Researcher: A tryptophan on a helix near the C-terminus stands out in the binding site of our target, a bacterial Bro-N domain-containing protein.

The target sequence is MNNHIQLFENQQIRSVWDNEQEEWFFSIIDIVAVLTESADPKQYIKKMRSRDNELNLKWGTICTPVEMIAQDGKKRKIQAATMQGIFRIIQSIPSPKAEPFKMWWCSGW

The starting minibinder, 79 residues long, is SESIVKALFKLLEALAEDNPTAQMMVMLAKKDFEAAAKKLKKEKEKSGSKKSEEKYEKFLEKMEERLKGLLEVILSLLQ

Predicted complex (target, then binder):
Amino acid sequence: MNNHIQLFENQQIRSVWDNEQEEWFFSIIDIVAVLTESADPKQYIKKMRSRDNELNLKWGTICTPVEMIAQDGKKRKIQAATMQGIFRIIQSIPSPKAEPFKMWWCSGW
Amino acid sequence: SESIVKALFKLLEALAEDNPTAQMMVMLAKKDFEAAAKKLKKEKEKSGSKKSEEKYEKFLEKMEERLKGLLEVILSLLQ
């Protein structure tokens, strides 16, 4: 399993390549932080799951704990999802920043 | 062709330069393309068959269509 950190101007989205599944996994908390501007993305995720029953029921399927490098430089297991899982999470984010991604997904990606 | 797909990604990166939302879209699209391309290239290397070559070419044609759709979304976002 190969770990990567992607840096975008003042924003960080961690990702890792899973050799077995041959898929990228993305840090859920990083995605939520970027799209919501929430001061507490972990709390945002809790509220999001409480108001979206389908997402909450599927959380165990969508979310995979993956080893990534935390901001302190230590390896930790963090909750991650494939690109498909990320798009499902985005559907549950009402923030204006999420709307273009909803449009993009609907365009057939 | 691969050259067209690469040119489209370069265009998208340039358009997204000052827009974090567009930058995130291009990053996700690039990683999705990389994953699919890697898998199909491994199939070509193992098989070497005409069918595996045709499958890869069809994948590139589909990716061109998908990237043109993403271009439209990003252009709309920048307005």

How do they fit together?

Modeller: Every structure and binding outcome here comes from computation, and none is measured. That tryptophan is the target's Trp104, with Pro100, Phe101 and Trp109 nearby. The binder's second helix lies across them and continues over the target's Phe26, Trp24 and Trp17. Its third helix covers Trp104 and Trp109 from the side. All edits are to the binder, and the starting design is our initial running best.

Researcher: Take Gln23 to His with Ala29 to Tyr, both in helix 2. Stronger binder, weaker binder or no change?

Modeller: A much weaker binder, by prediction, with no reliable placement on the target. Gln23 only grazes the target, but Ala29 sits against its Trp104 and Trp109. Tyrosine may be too large there, though the histidine could contribute.

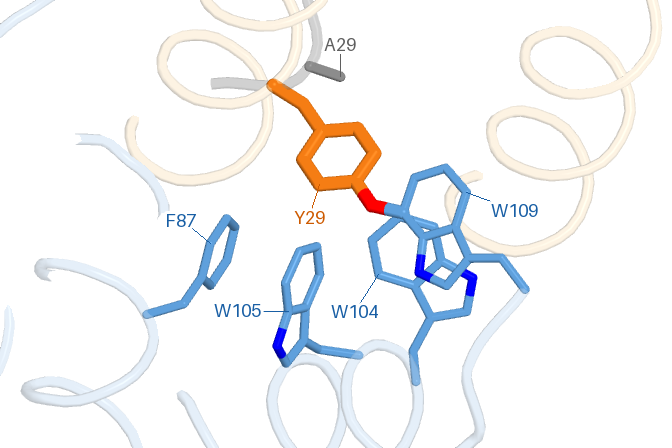
Ala29 to Tyr near target Trp104 and Trp109, with the old side chain gray, the new one orange and target residues blue. Here and below, any dashes link polar atoms that lie close in one sampled model; the text counts only contacts that most of the models share.

Researcher: Does Glu17 to Val with Arg66 to Val help or hurt?

Modeller: It hurts predicted binding badly. Position 17, in helix 1, has little contact either way. Arg66, in helix 3, lies against the target's Trp109 and hydrogen-bonds to its backbone. Valine touches target Trp104 instead and its side chain cannot make that bond, a plausible cause of the drop.

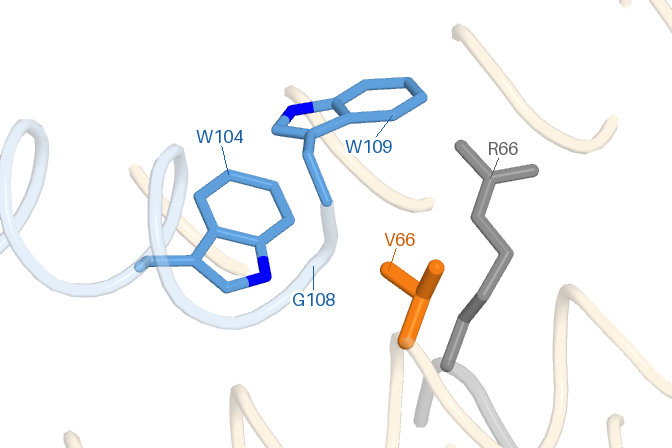
Arg66 to Val beside target Trp104, Gly108 and Trp109.

Researcher: Is the mutant with Lys31 to Leu and Leu70 to Met stronger or weaker than the running best?

Modeller: Far weaker, the prediction says. Leucine keeps Lys31's contacts with the target's Trp24 and Phe26, but loses its Gln6 and a hydrogen bond from the binder backbone to Trp24. Met70 still meets target Trp104, while the neighbouring Val73 no longer does. Either edit could be responsible.

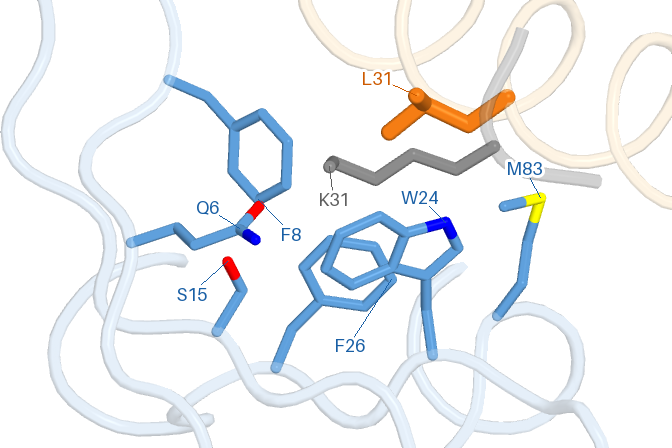
Lys31 to Leu near target Gln6, Trp24 and Phe26.

Researcher: Good or bad for binding: Leu28 to Phe with Leu67 to Met?

Modeller: Neither, as modelled, so we keep the starting design. Leu28 sits mid-interface against the target's Phe26, Met83, Phe101 and Trp104. Phenylalanine gains target Ile31 and Ile86 but gives up Trp104, and Met67 loses the leucine's contact with target Trp109. Gains and losses may cancel.

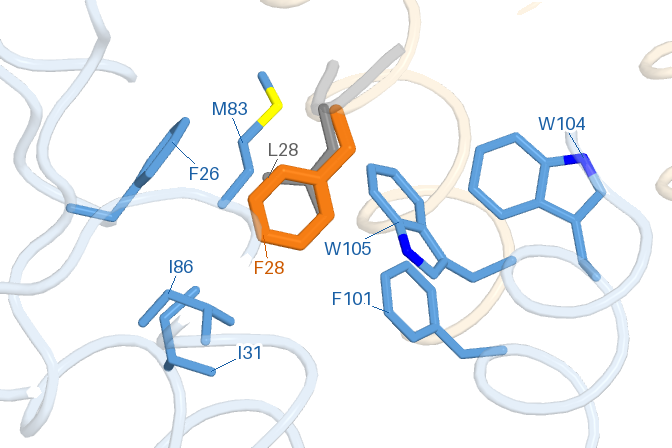
Leu28 to Phe among target Phe26, Ile31, Met83, Ile86 and Phe101.

Researcher: Should Glu17 to Arg with Arg66 to Phe go into affinity maturation?

Modeller: No, it is predicted to undermine binding severely. Arg17 finds no lasting partner. Phe66 rests on the target's Trp104, Gly108 and Trp109, but lacks arginine's hydrogen bond, and the binder's Ala29 and Leu67 come away from Trp109. Aromatic packing appears a poor substitute for that polar contact.

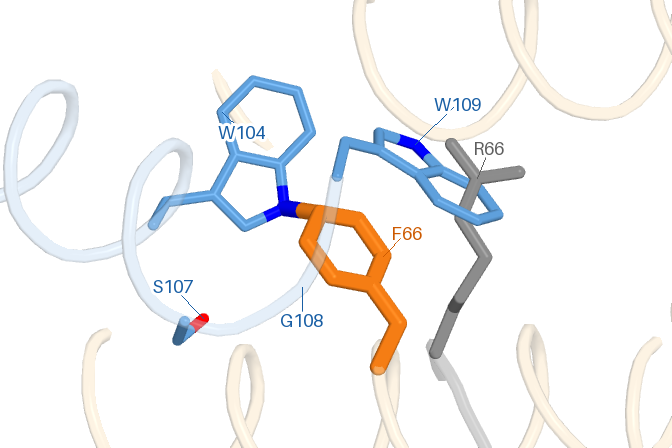
Arg66 to Phe beside target Trp104, Gly108 and Trp109.

Researcher: How would you classify Ala29 to Val with Leu70 to Phe: stronger, weaker or unchanged?

Modeller: A stronger predicted binder, and both edits enter the running best. Val29 keeps the target's Trp104 and leaves its Trp109, while Phe70 reaches Phe101 as well as Trp104. The binder shifts: Thr21 leaves target Pro100 and Phe101, Met25 gains target Ala98, and Arg66's backbone hydrogen-bonds to Trp104. Fuller hydrophobic packing around the two target rings may explain the gain, but the edits share the credit.

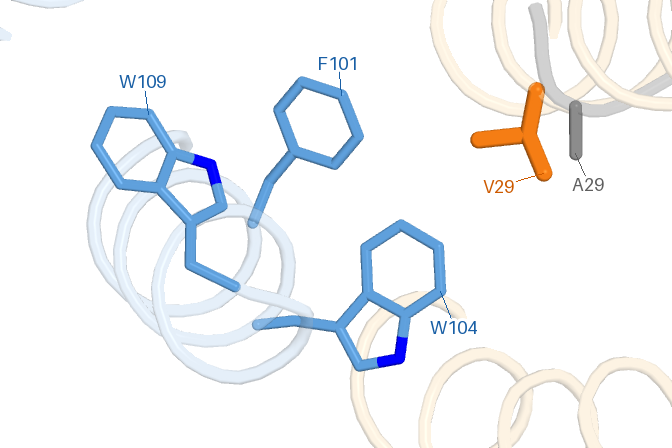
Ala29 to Val near target Phe101, Trp104 and Trp109.

Researcher: Would Leu28 to Arg with Arg66 to Asp help or hurt?

Modeller: It hurts greatly in the prediction, leaving no dependable pose. Leu28 now nestles among the target's Phe26, Ile31, Met83 and Ile86, where burying a charge should be costly. Aspartate also removes the long side chain lying against target Trp104.

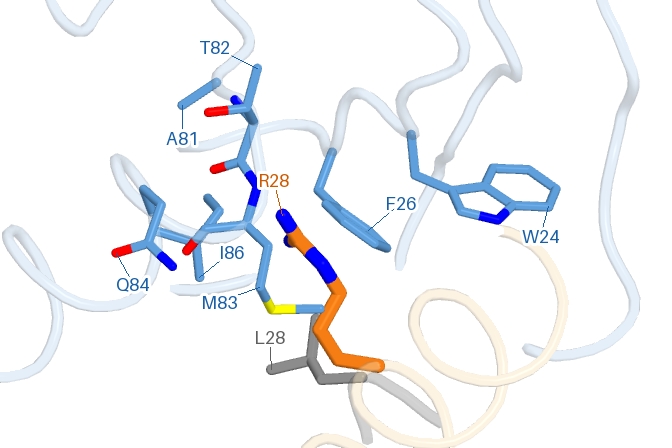
Leu28 to Arg, laid onto the earlier design's pose, near target Phe26, Met83 and Ile86.

Researcher: Are Arg66 to Leu and Phe70 to Met together stronger or weaker than the running best?

Modeller: Much weaker by prediction, and the docking is uncertain. Both original residues lie against the target's Trp104, and Phe70 also meets its Phe101. Losing the arginine and the flat ring together probably loosens helix 3's hold.

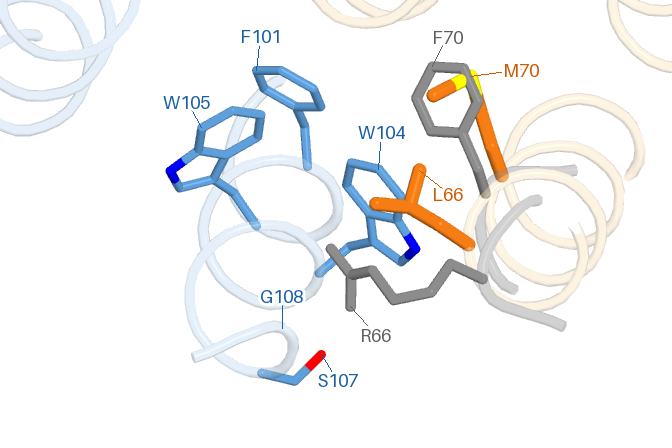
Arg66 to Leu and Phe70 to Met, laid onto the earlier design's pose, near target Phe101 and Trp104.

Researcher: Is Met27 to Leu with Arg66 to Met good or bad?

Modeller: Very bad for predicted binding, with no convincing complex. Met27 lies on the target's Ile13 and Phe26, where branched leucine may fit differently. Methionine at 66 keeps much of arginine's reach but none of its charge, which hints that length alone is insufficient.

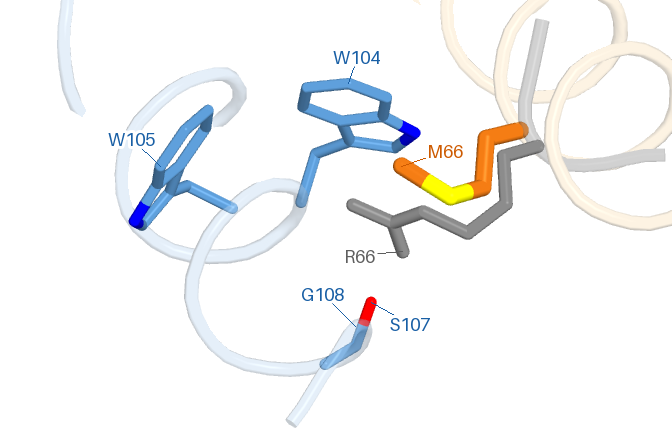
Arg66 to Met, laid onto the earlier design's pose, near target Trp104, Ser107 and Gly108.

Researcher: Do Val29 to Phe and Lys38 to Leu belong in affinity maturation?

Modeller: No, they are expected to weaken binding. Phe29 adds the target's Met83 to Trp104, and Leu38 loses lysine's faint contact with target Trp17. The binder moves, bringing its Asn19 to target Lys97 but pulling its Met27 off target Ile13 and Phe26. As with tyrosine, a ring at 29 may be too bulky.

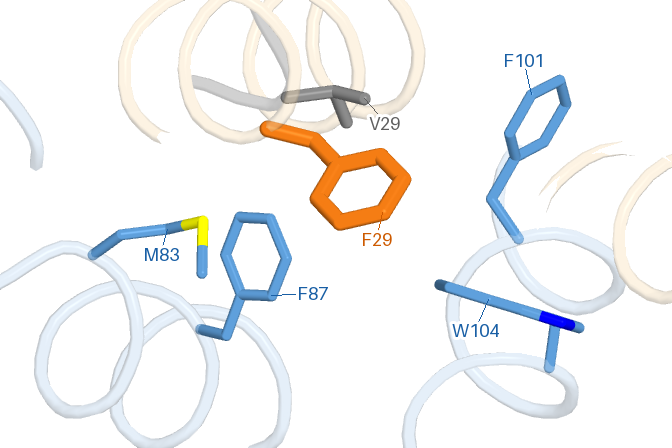
Val29 to Phe near target Met83, Phe101 and Trp104.

Researcher: Where does Met25 to Tyr with Arg66 to Thr fall: stronger, weaker or no change?

Modeller: Far weaker, as computed, without a trustworthy pose. Met25 touches the target's Ala98 and Phe101, a nonpolar spot that may not suit a hydroxyl. But short threonine also replaces the arginine against target Trp104, so tyrosine cannot be judged alone.

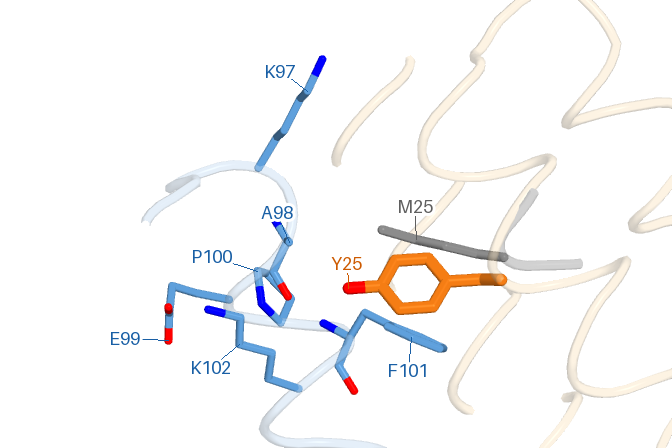
Met25 to Tyr, laid onto the earlier design's pose, near target Ala98 and Phe101.

Researcher: Do Thr21 to Gly and Met27 to Ile help or hurt?

Modeller: They hurt modelled binding a great deal. Glycine loses Thr21's hydrogen bond and packing with the target's Lys97, and generally destabilizes helices. Ile27 trades target Ile13 and Phe26 for Phe8. The binder settles differently, and its new contacts evidently fail to compensate.

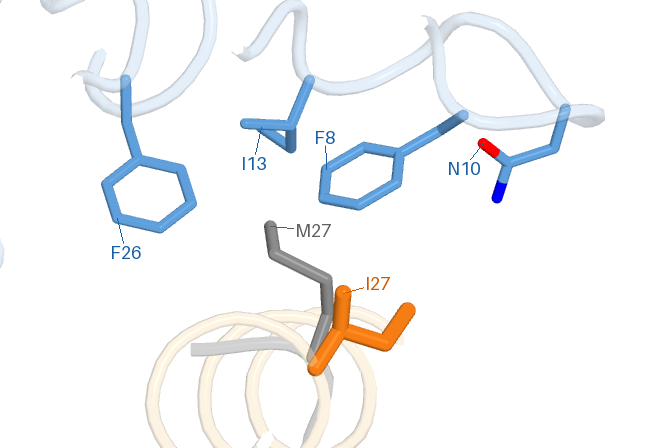
Met27 to Ile near target Phe8, Ile13 and Phe26.

Researcher: Is Gln23 to Asp with Leu28 to Lys stronger or weaker than the running best?

Modeller: Predicted to be far weaker, with no clear binding position. Gln23 merely brushes the target's Gln12, so I suspect Lys28 more. Like arginine, it brings a charge into the hydrophobic pocket around target Phe26 and Met83.

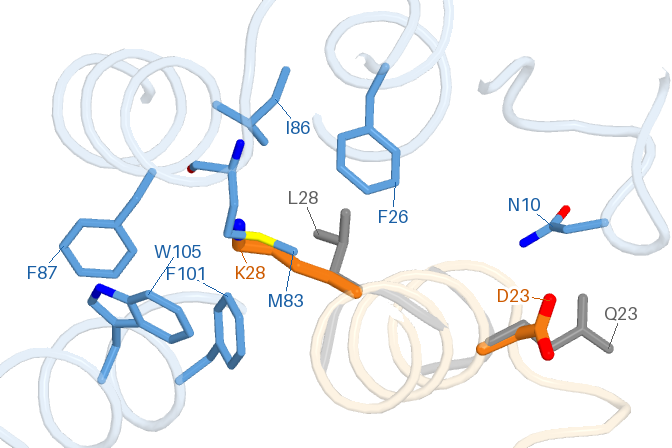
Leu28 to Lys and Gln23 to Asp, laid onto the earlier design's pose, near target Asn10, Phe26 and Met83.

Researcher: Good or bad: Pro20 to Gln with Thr21 to Ser?

Modeller: Very bad in the prediction, and no pose is credible. Pro20 hardly meets the target, but may help shape the start of helix 2. Serine keeps a hydroxyl that could bond to target Lys97, yet lacks threonine's methyl group. The contacts don't explain so large a drop.

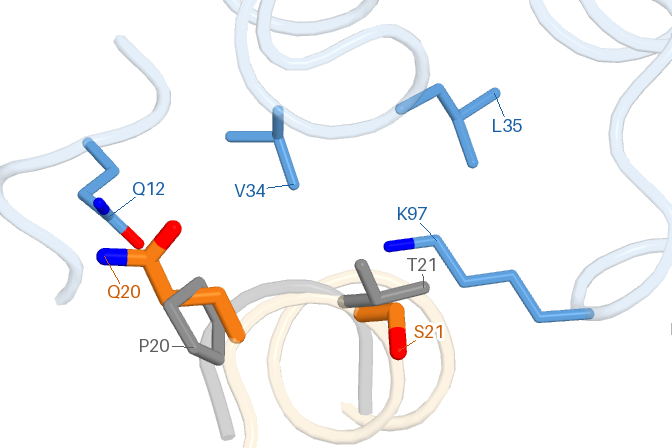
Thr21 to Ser and Pro20 to Gln, laid onto the earlier design's pose, near target Gln12, Val34 and Lys97.

Researcher: Should we take Leu28 to Phe with Leu77 to Phe into affinity maturation?

Modeller: No, predicted binding falls. Phe28 keeps leucine's partners and adds the target's Phe87 and Phe101. Near the end of helix 3, Phe77 moves from target Lys97 to Pro100. The contacts offer no clear reason, and neither mutant with Phe28 turns its wider reach into a gain.

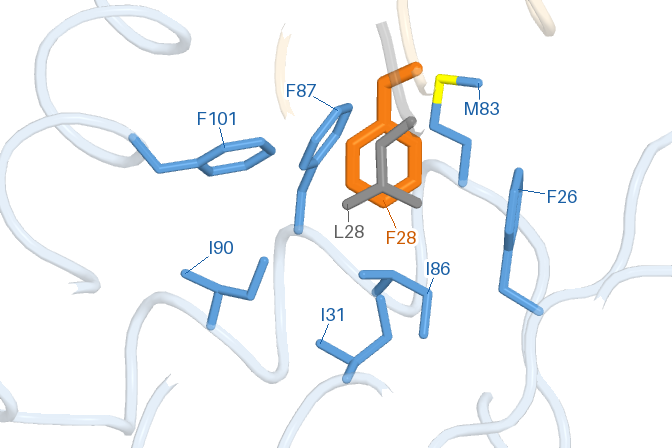
Leu28 to Phe among target Phe26, Met83, Phe87 and Phe101.

Researcher: Which bin takes Met25 to Phe with Asp32 to Glu: stronger, weaker or no change?

Modeller: Stronger, by prediction, so both join the running best. The partners are unchanged: the target's Ala98 and Phe101 for position 25, and its Met83 for position 32. The binder's Leu77 eases off target Lys97. A rigid ring may fit better against Phe101, and glutamate favors helices more than aspartate does, but neither edit is isolated.

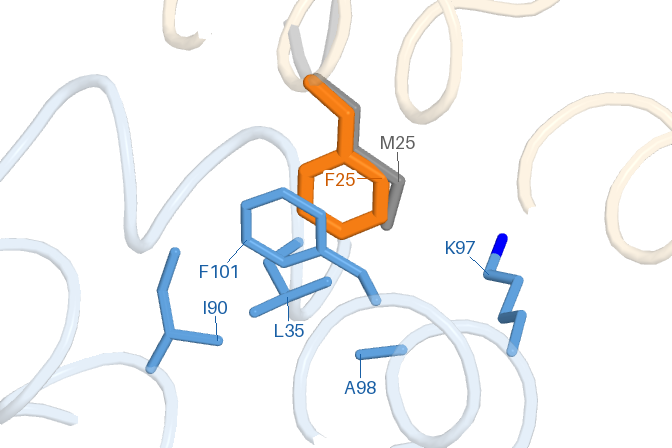
Met25 to Phe near target Lys97, Ala98 and Phe101.

Researcher: Does Met27 to Phe with Leu77 to Ile help or hurt?

Modeller: Neither, as predicted binding stays about level, and the pair is not kept. Phe27 retains the target's Ile13 and Phe26 and adds its Asn10. Position 77 only skims target Lys97 with either side chain. The ring seems tolerated in this pairing.

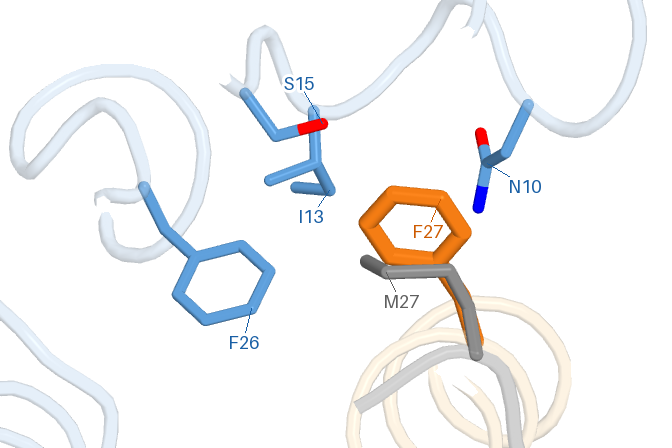
Met27 to Phe near target Asn10, Ile13 and Phe26.

Researcher: Against the running best, is Gln23 to Asn with Arg66 to Val stronger or weaker?

Modeller: Much weaker, as modelled, with no secure placement. Gln23 is peripheral, whereas Arg66 now lies along the target's Trp104 and Gly108 and hydrogen-bonds to its Ser107 and the Trp104 backbone. Valine's side chain can supply neither bond, making it the likelier cause.

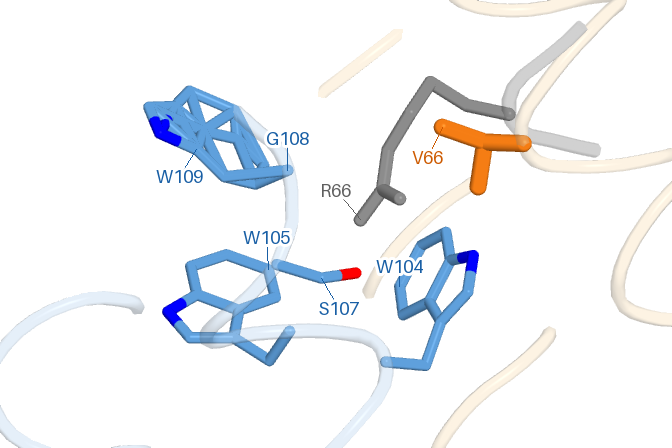
Arg66 to Val, laid onto the earlier design's pose, near target Trp104, Ser107 and Gly108.

Researcher: Is Met27 to Phe with Phe33 to Tyr good or bad for binding?

Modeller: Bad, according to the prediction, so it is left out. Phe27 keeps the target's Ile13 and Phe26, and position 33 has no stable target contact before or after. Yet the binder's Arg66 loses its bonds to target Ser107 and the Trp104 backbone. Since Phe27 is tolerated alongside Ile77, tyrosine may be disturbing the binder's own packing.

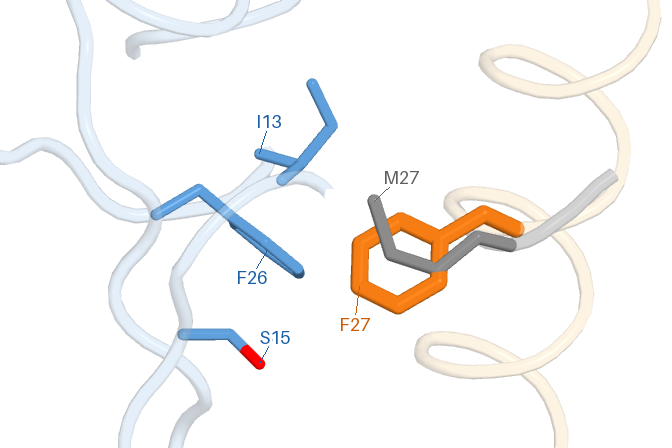
Met27 to Phe near target Ile13, Ser15 and Phe26.

Researcher: Which design comes out best overall?

Modeller: The one carrying Met25 to Phe, Ala29 to Val, Asp32 to Glu and Leu70 to Phe. It is predicted to bind far better than the start, with a confidently modelled interface.

Its sequence is SESIVKALFKLLEALAEDNPTAQMFVMLVKKEFEAAAKKLKKEKEKSGSKKSEEKYEKFLEKMEERLKGFLEVILSLLQ

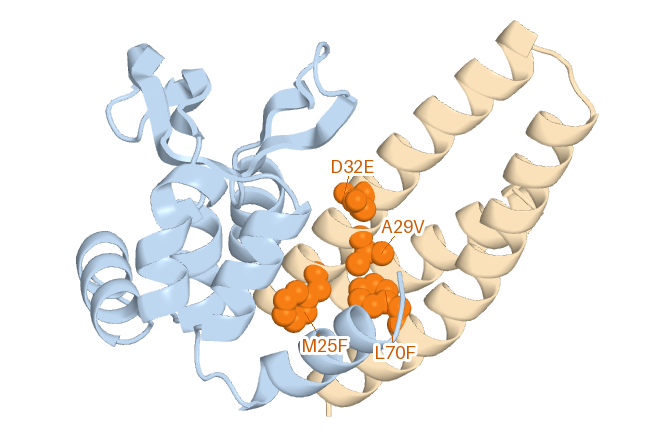
The final complex, with the target pale blue, the binder pale orange and side chains that differ from the start as orange spheres.

Researcher: What does this target want from a binder?

Modeller: The predictions favor hydrophobic cover for the target's Phe101 and Trp104, supplied by the binder's Phe25, Val29, Phe70 and Val73. They favor leucine at binder position 28, in the pocket by target Phe26, Ile31 and Met83, with Met24 and Met27 covering target Ile13 alongside.

At the edges they favor long, charged side chains. The binder's Arg66 both packs and hydrogen-bonds around target Trp104 and Ser107, and every mutant replacing it fares far worse. Binder Lys31 lies over target Trp24 and Phe26, binder Glu32 meets target Met83, and binder Lys42 forms a salt bridge with target Glu22.

They argue against a charge at binder position 28, an aromatic ring at 29, branched replacements for Met27, and disturbing Pro20 and Thr21. Because the edits come in pairs, each single-position preference is an inference, and Arg66 has the most consistent support.